The starting design was a nanobody modelled against a largely helical patch of a DUF3310 domain-containing protein. Its structures and all the binding effects described here came from computation, not experiment.

Target sequence: MERKYFEEEVLDYANNRKPKSWRVGQAVFNYIDNQYGVARDVQFKDNVDCFYDDKLIKDFLRLSYNRIRKKKGW

Starting nanobody: QVQLVESGGGLVQAGGSLRLSCAASGIIDSIKIMGWYRQAPGKERELVAGIEIRYGMIYYADSVKGRFTISRDNAKNTVYLQMNSLKPEDTAVYYCAARKGGSPTDWYWGQGTQVTVSS

Backbone model:
Amino acid sequence: MERKYFEEEVLDYANNRKPKSWRVGQAVFNYIDNQYGVARDVQFKDNVDCFYDDKLIKDFLRLSYNRIRKKKGW
Amino acid sequence: QVQLVESGGGLVQAGGSLRLSCAASGIIDSIKIMGWYRQAPGKERELVAGIEIRYGMIYYADSVKGRFTISRDNAKNTVYLQMNSLKPEDTAVYYCAARKGGSPTDWYWGQGTQVTVSS
């Protein structure tokens, strides 16, 4: 899967389908955690944590994509 | 502005147990994550276990799952690493680390405690 399509999938959820009580960055984190299982690797190993800071969403998506590629062979 | 002091390291035979402690002091009320890293001679420092302070999200490296347990006391400023079934490959300097924000630049580190596991 190309990075652009991955990011569109995640951001469609985070902008259009997330619970109203969540910030966009929390939705991005939780979606990737639930669907791909790499969010905590990015949070703890890459030290980029969009759960606490929406300004980090782009970096979080990039680092998540890189880890998913290695894991799934994309 | 944050001081981290590790304790509990030492020499132990394979199969043994150790409990590491990390006491945080200073301006600690904005710490979001605490964790344990280790560095063996000739290797890069690696994350062993981490705990997110507010919601309790926990991470373990695959090499330690089922053997190590990270926990935090009720005072919220001390983190423990219970290390069971120790192996010689666990030999390393263990570092406590704390992060205040979501960025890599907000990390604080302890000076480390040596753990040596003899066969």

Residues are numbered sequentially along each chain, without an antibody numbering scheme. The binder's CDR2 lay across the target's helices, with M57 against F29, R40 and F51, and Y59 against R40, D41, F44 and K45. CDR1 touched the target's Q43, F44 and Y52, while CDR3 met the target loop carrying N47 and D49.

Round 1 introduced R99I+G101P in CDR3, and the pair was predicted to improve binding. The binder's R99 had formed a salt bridge with the target's D49 and a hydrogen bond to its Q43 backbone. Isoleucine gave up both and packed against N47, which also gained a hydrogen bond from the binder's K32. Position 101 made no lasting contact either way, though proline may have stiffened the loop. Neither replacement could be credited alone, and both were carried forward.

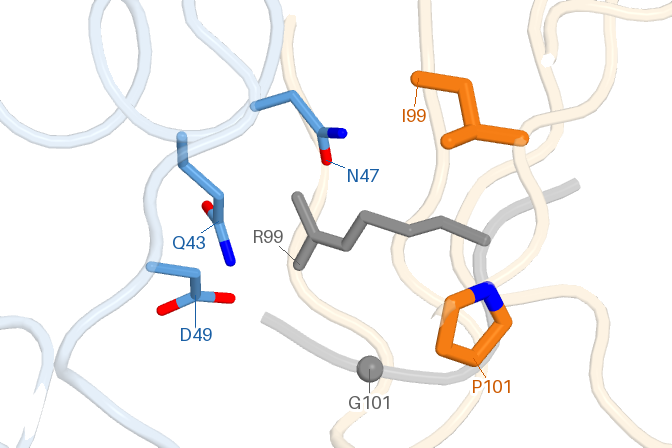
R99I+G101P near the target's Q43, N47 and D49, with old side chains in gray, new ones in orange and target residues in blue. Dashes in these pictures mark polar contacts in a single prediction; some don't hold up in repeat predictions, and the text doesn't count them.

Round 2 tried R54I in CDR2, which ranked worse than the running best. Arginine had only grazed the target's Y52, and isoleucine made no consistent contact. So small a difference did little to explain the drop.

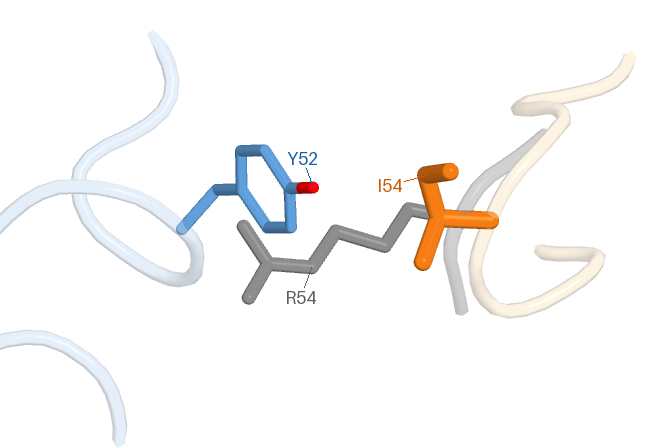
R54I beside the target's Y52.

In round 3, R54Y+M57L was predicted to diminish binding sharply. The binder's M57 had nestled against the target's F29, Q43 and F51, where a flexible, unbranched side chain may fit more easily than leucine. The variant could not be placed reliably, however, and either replacement might have been responsible.

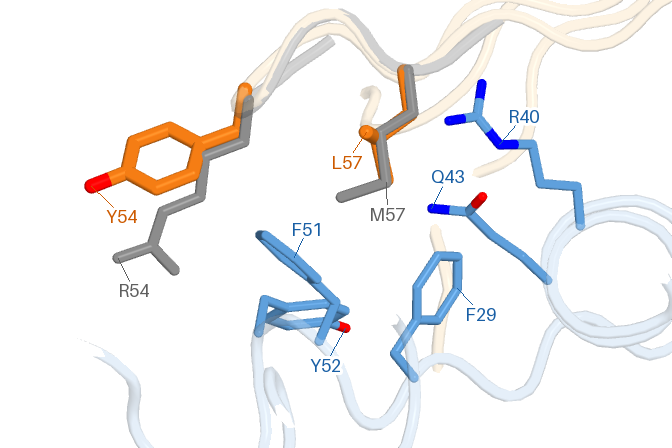
R54Y+M57L laid onto the earlier pose, with the target's F29, R40, Q43, F51 and Y52.

Round 4 made the CDR3 replacement P104G, which was superior by the score. Proline had scarcely reached the target's N47, whereas glycine hydrogen-bonded to it through the backbone, and the binder's T105 settled against the target's D46. Glycine's flexibility and free backbone NH plausibly suited this polar loop. The variant became the running best.

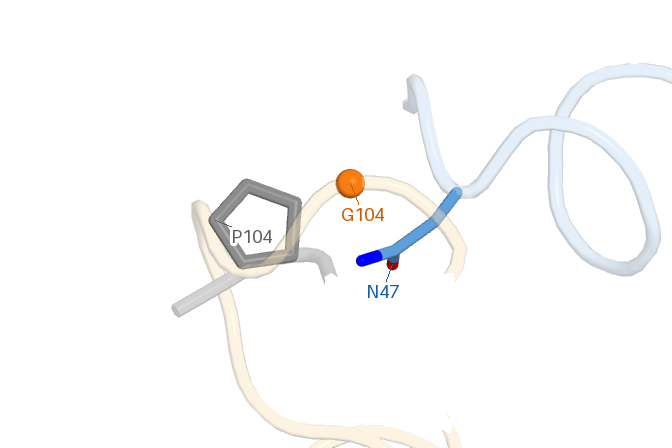
P104G beside the target's N47.

Round 5 paired Y55R+Y59L in CDR2 and was predicted to impair binding. Arginine at 55 kept tyrosine's contacts with the target's F51 and Y52. Leucine at 59 still touched the target's R40 and F44 but lost D41 and K45, including a hydrogen bond to the latter. That shorter reach was a likely cause, though it was not isolated here.

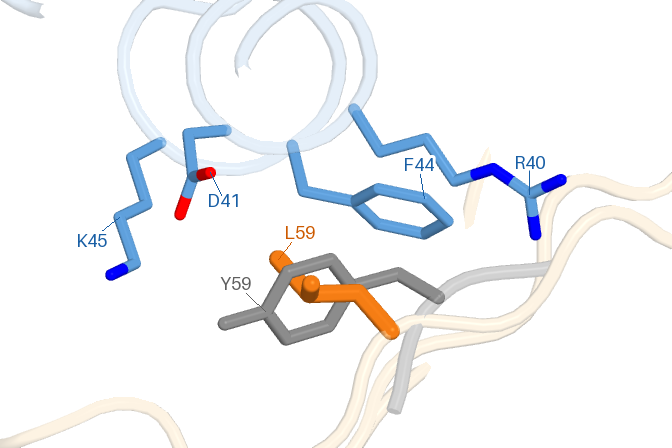
Y59L with the target's R40, D41, F44 and K45.

With G50I+I99F, round 6 ranked far worse. The binder's G50 had sat just within reach of the target's F44, and I99 had rested on the target's N47. Added bulk at either site could have crowded the interface, but no dependable pose emerged to show which.

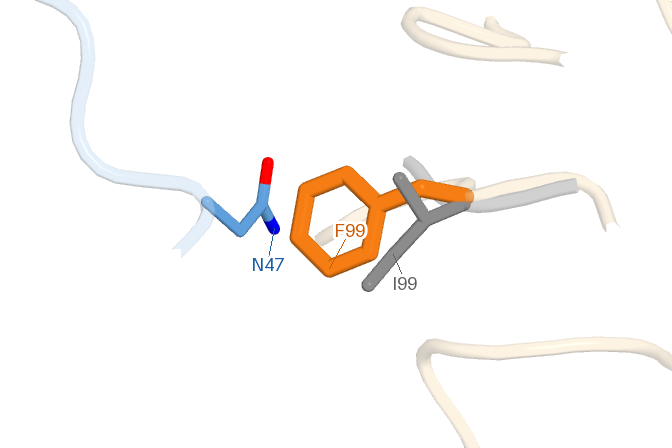
I99F laid onto the earlier pose, beside the target's N47.

Round 7 brought G50R+R54K, which was markedly inferior by the score and had no trustworthy pose. Lysine preserved the charge of R54, then resting on the target's Y52. Putting a long, charged arginine in place of glycine near the target's F44 was more drastic, and so the likelier culprit.

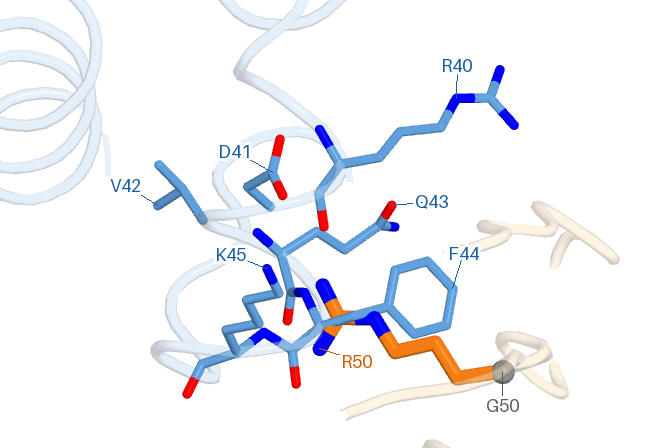
G50R laid onto the earlier pose, beside target residues R40 through K45.

M57I+S103Y, in round 8, was predicted to impair binding severely. Branched isoleucine replaced the methionine lying on the target's F29 and F51, and bulky tyrosine replaced a CDR3 serine that brushed the target's N47. Either might have fitted poorly, and the pose was too uncertain to tell.

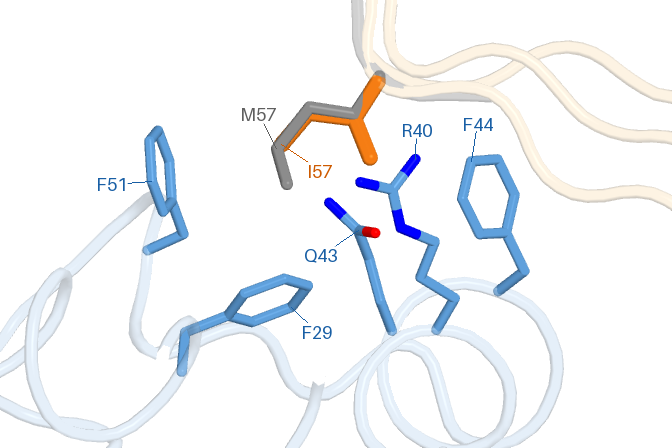
M57I laid onto the earlier pose, among the target's F29, R40, Q43, F44 and F51.

Round 9 combined E52D+I99R and was predicted to boost binding greatly. In CDR2, glutamate had merely leaned on the target's F44, while the shorter aspartate hydrogen-bonded to the target's Q43 and Y52. The restored R99 recovered its D49 salt bridge and its bond to the Q43 backbone, while still touching N47. The binder's G102 and G104 also paired backbone to backbone with the target's D49 and N47, respectively. The two replacements may have supported one polar network, and both entered the running best.

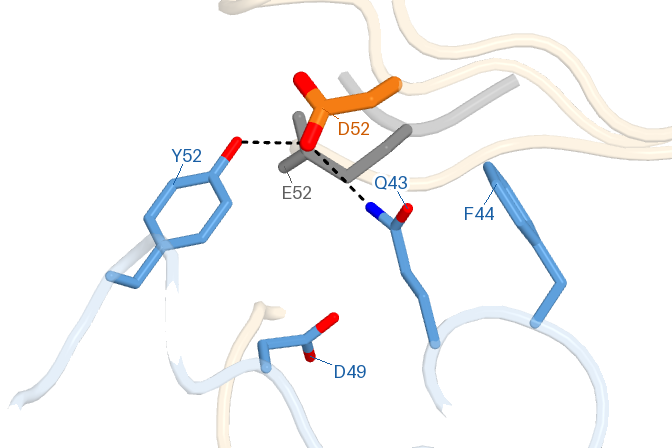
E52D with the target's Q43, F44, D49 and Y52.

Round 10 tested R99K+G102S, which ranked much worse. Lysine kept the positive charge and the contact with the target's N47, but lost the bonds to Q43 and D49. Serine lost glycine's backbone bonds to D49, and the binder's D52 and G104 each shed a hydrogen bond too. The network seemed to depend on arginine's forked tip, glycine's flexibility, or both.

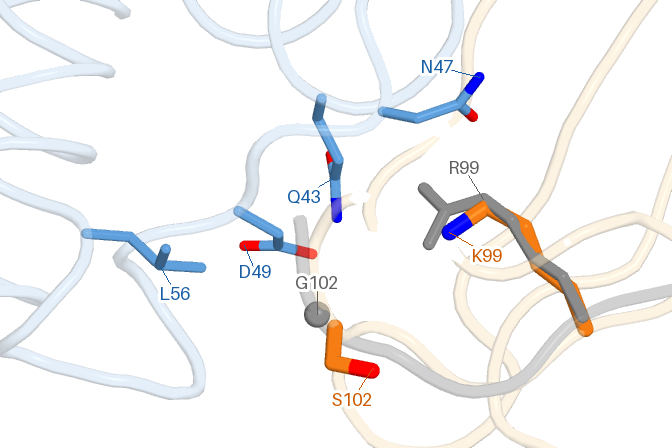
R99K+G102S with the target's Q43, N47, D49 and L56.

In round 11, Y59V alone was predicted to diminish binding substantially. Tyrosine had spanned the target's R40, D41, F44 and K45, but valine reached only R40 and F44. This echoed the leucine variant and suggested that the helix surface needed a broad ring to cover it.

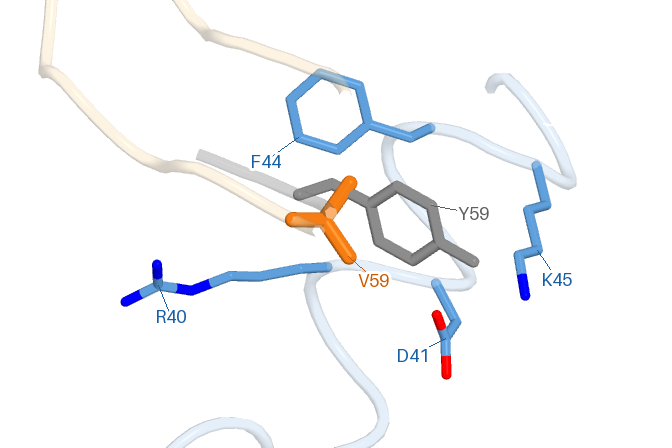
Y59V with the target's R40, D41, F44 and K45.

Round 12 installed two aromatics, R54W+M57Y, and was far inferior by the score. R54 had lain at the edge of the target's Y52, and M57 against the target's F29, Q43 and F51. A rigid ring may not have fitted methionine's niche, but without a credible pose the cause stayed open.

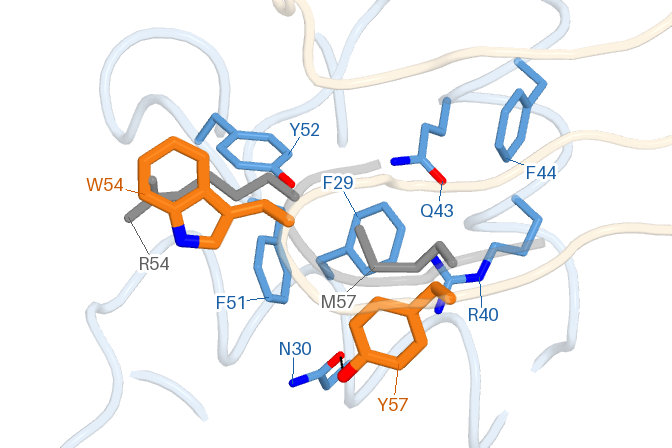
R54W+M57Y near the target's F29, Q43, F51 and Y52.

G50F+Y59E followed in round 13 and was predicted to impair binding heavily, leaving no reliable pose. Phenylalanine added bulk where glycine had just touched the target's F44. Glutamate removed the ring covering that same residue and brought a negative charge near the target's D41. Both were plausible liabilities.

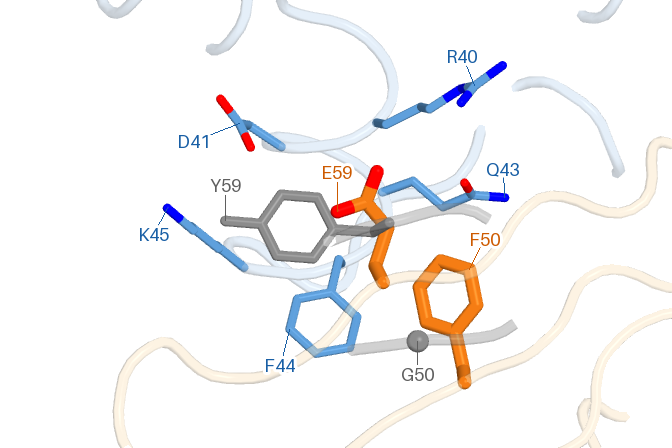
G50F+Y59E with the target's R40, D41, Q43, F44 and K45.

Round 14, R54T+G104E, ranked far below the running best. Threonine skimmed the target's Y52 much as arginine had. Glutamate lost glycine's backbone pairing with the target's N47, and the binder's D52 let go of Q43. The contacts pointed toward position 104, although R54I had shown that position 54 could matter too.

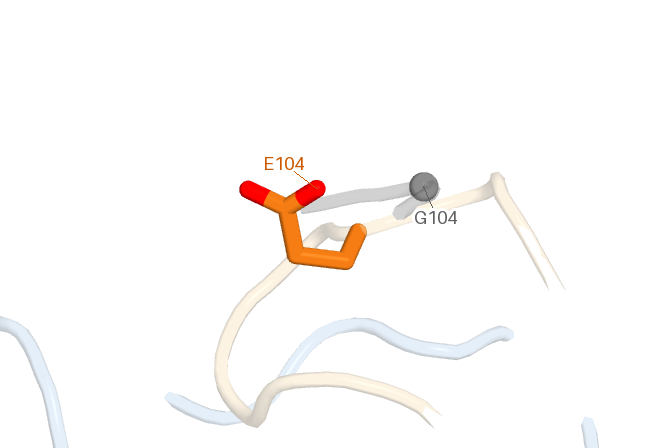
R54T+G104E site showing G104E, with the old binder laid onto the new pose and no target residue near enough to draw.

The single replacement in round 15, P101Y, was predicted to diminish binding greatly. Proline by then rested on the target's D49 and Y52, and tyrosine kept only Y52. The binder's D52 and R99 lost their hydrogen bonds to Q43, and G102 lost its backbone pairing with D49. A new salt bridge from the binder's K32 to D49 did not compensate, suggesting that proline helped hold CDR3 in shape.

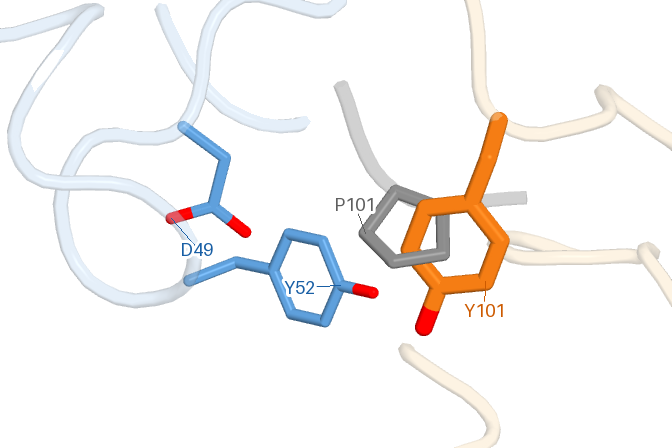
P101Y with the target's D49 and Y52.

Round 16 made M57A+G102H, which was much inferior by the score. Alanine removed most of the side chain that had met the target's F29, Q43 and F51, while histidine replaced the glycine bonded to the target's D49. No convincing pose was found, so the two effects could not be separated.

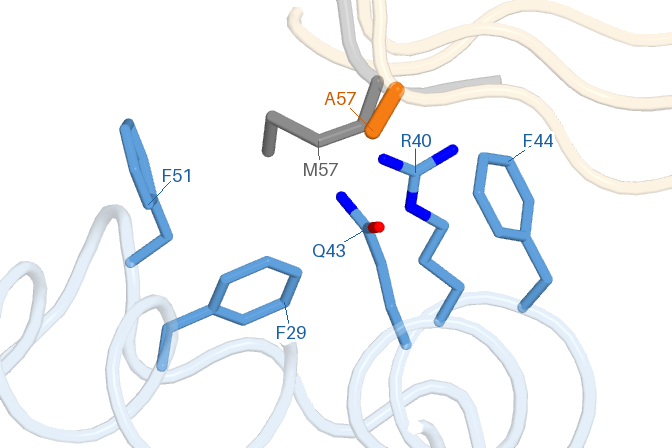
M57A among the target's F29, R40, Q43, F44 and F51.

S103T, in round 17, left predicted binding essentially unchanged. Serine and threonine both rested against the target's L56, so the extra methyl group appeared to be tolerated without adding anything. The running best kept serine.

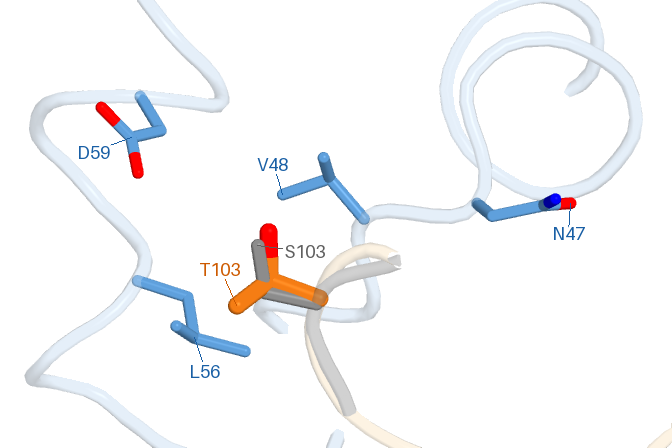
S103T with the target's N47, V48, L56 and D59.

Round 18 joined Y59F+G102P and ranked worse. Phenylalanine covered the same target residues as tyrosine. Proline retained the backbone pairing with the target's D49 and reached D53 and L56, but lost glycine's other bond to D49, and the binder's D52 lost its bond to Q43. This hinted at a disturbed CDR3, without clearing the missing tyrosine hydroxyl.

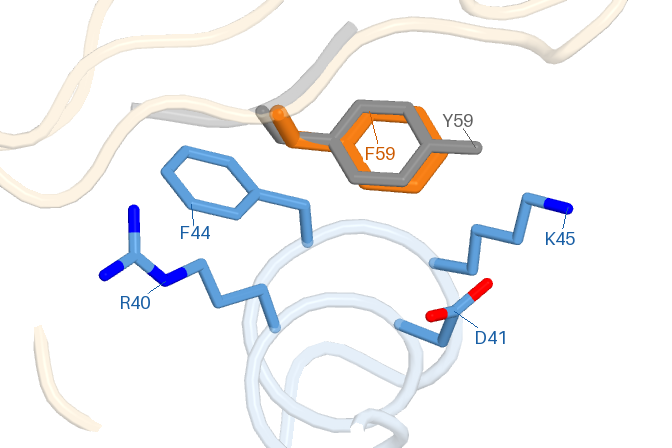
Y59F with the target's R40, D41, F44 and K45.

The best design overall came from round 9. It carried E52D+G101P+P104G, with R99 back in place, and ranked far better than the start, with a confidently predicted interface.

Final nanobody: QVQLVESGGGLVQAGGSLRLSCAASGIIDSIKIMGWYRQAPGKERELVAGIDIRYGMIYYADSVKGRFTISRDNAKNTVYLQMNSLKPEDTAVYYCAARKPGSGTDWYWGQGTQVTVSS

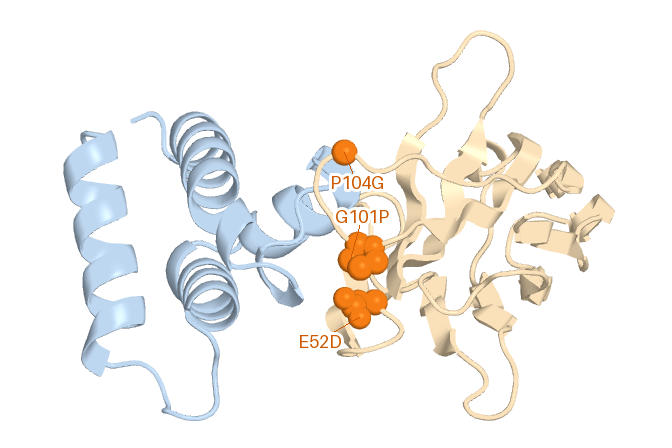
The final complex, with the target in pale blue, the binder in pale orange and side chains that differ from the start as orange spheres.

On the target's helices, the predictions favored a broad aromatic side chain at binder position 59 to cover R40, D41, F44 and K45, and a short hydrogen-bonding aspartate at 52 to link Q43 and Y52. Along the target's loop, they favored arginine at 99 reaching Q43 and D49, a gain seen together with that aspartate. Proline at 101 and glycines at 102 and 104 let the binder's backbone pair with N47 and D49, while either serine or threonine served at 103.

The predictions argued against shrinking Y59, putting tyrosine at 101 or disturbing that backbone pairing. They also favored keeping methionine at 57 against the target's F29 and F51, and glycine at 50 beside F44, though these were only ever changed in pairs. Even the peripheral R54 was best left alone, as every variant that replaced it ranked worse.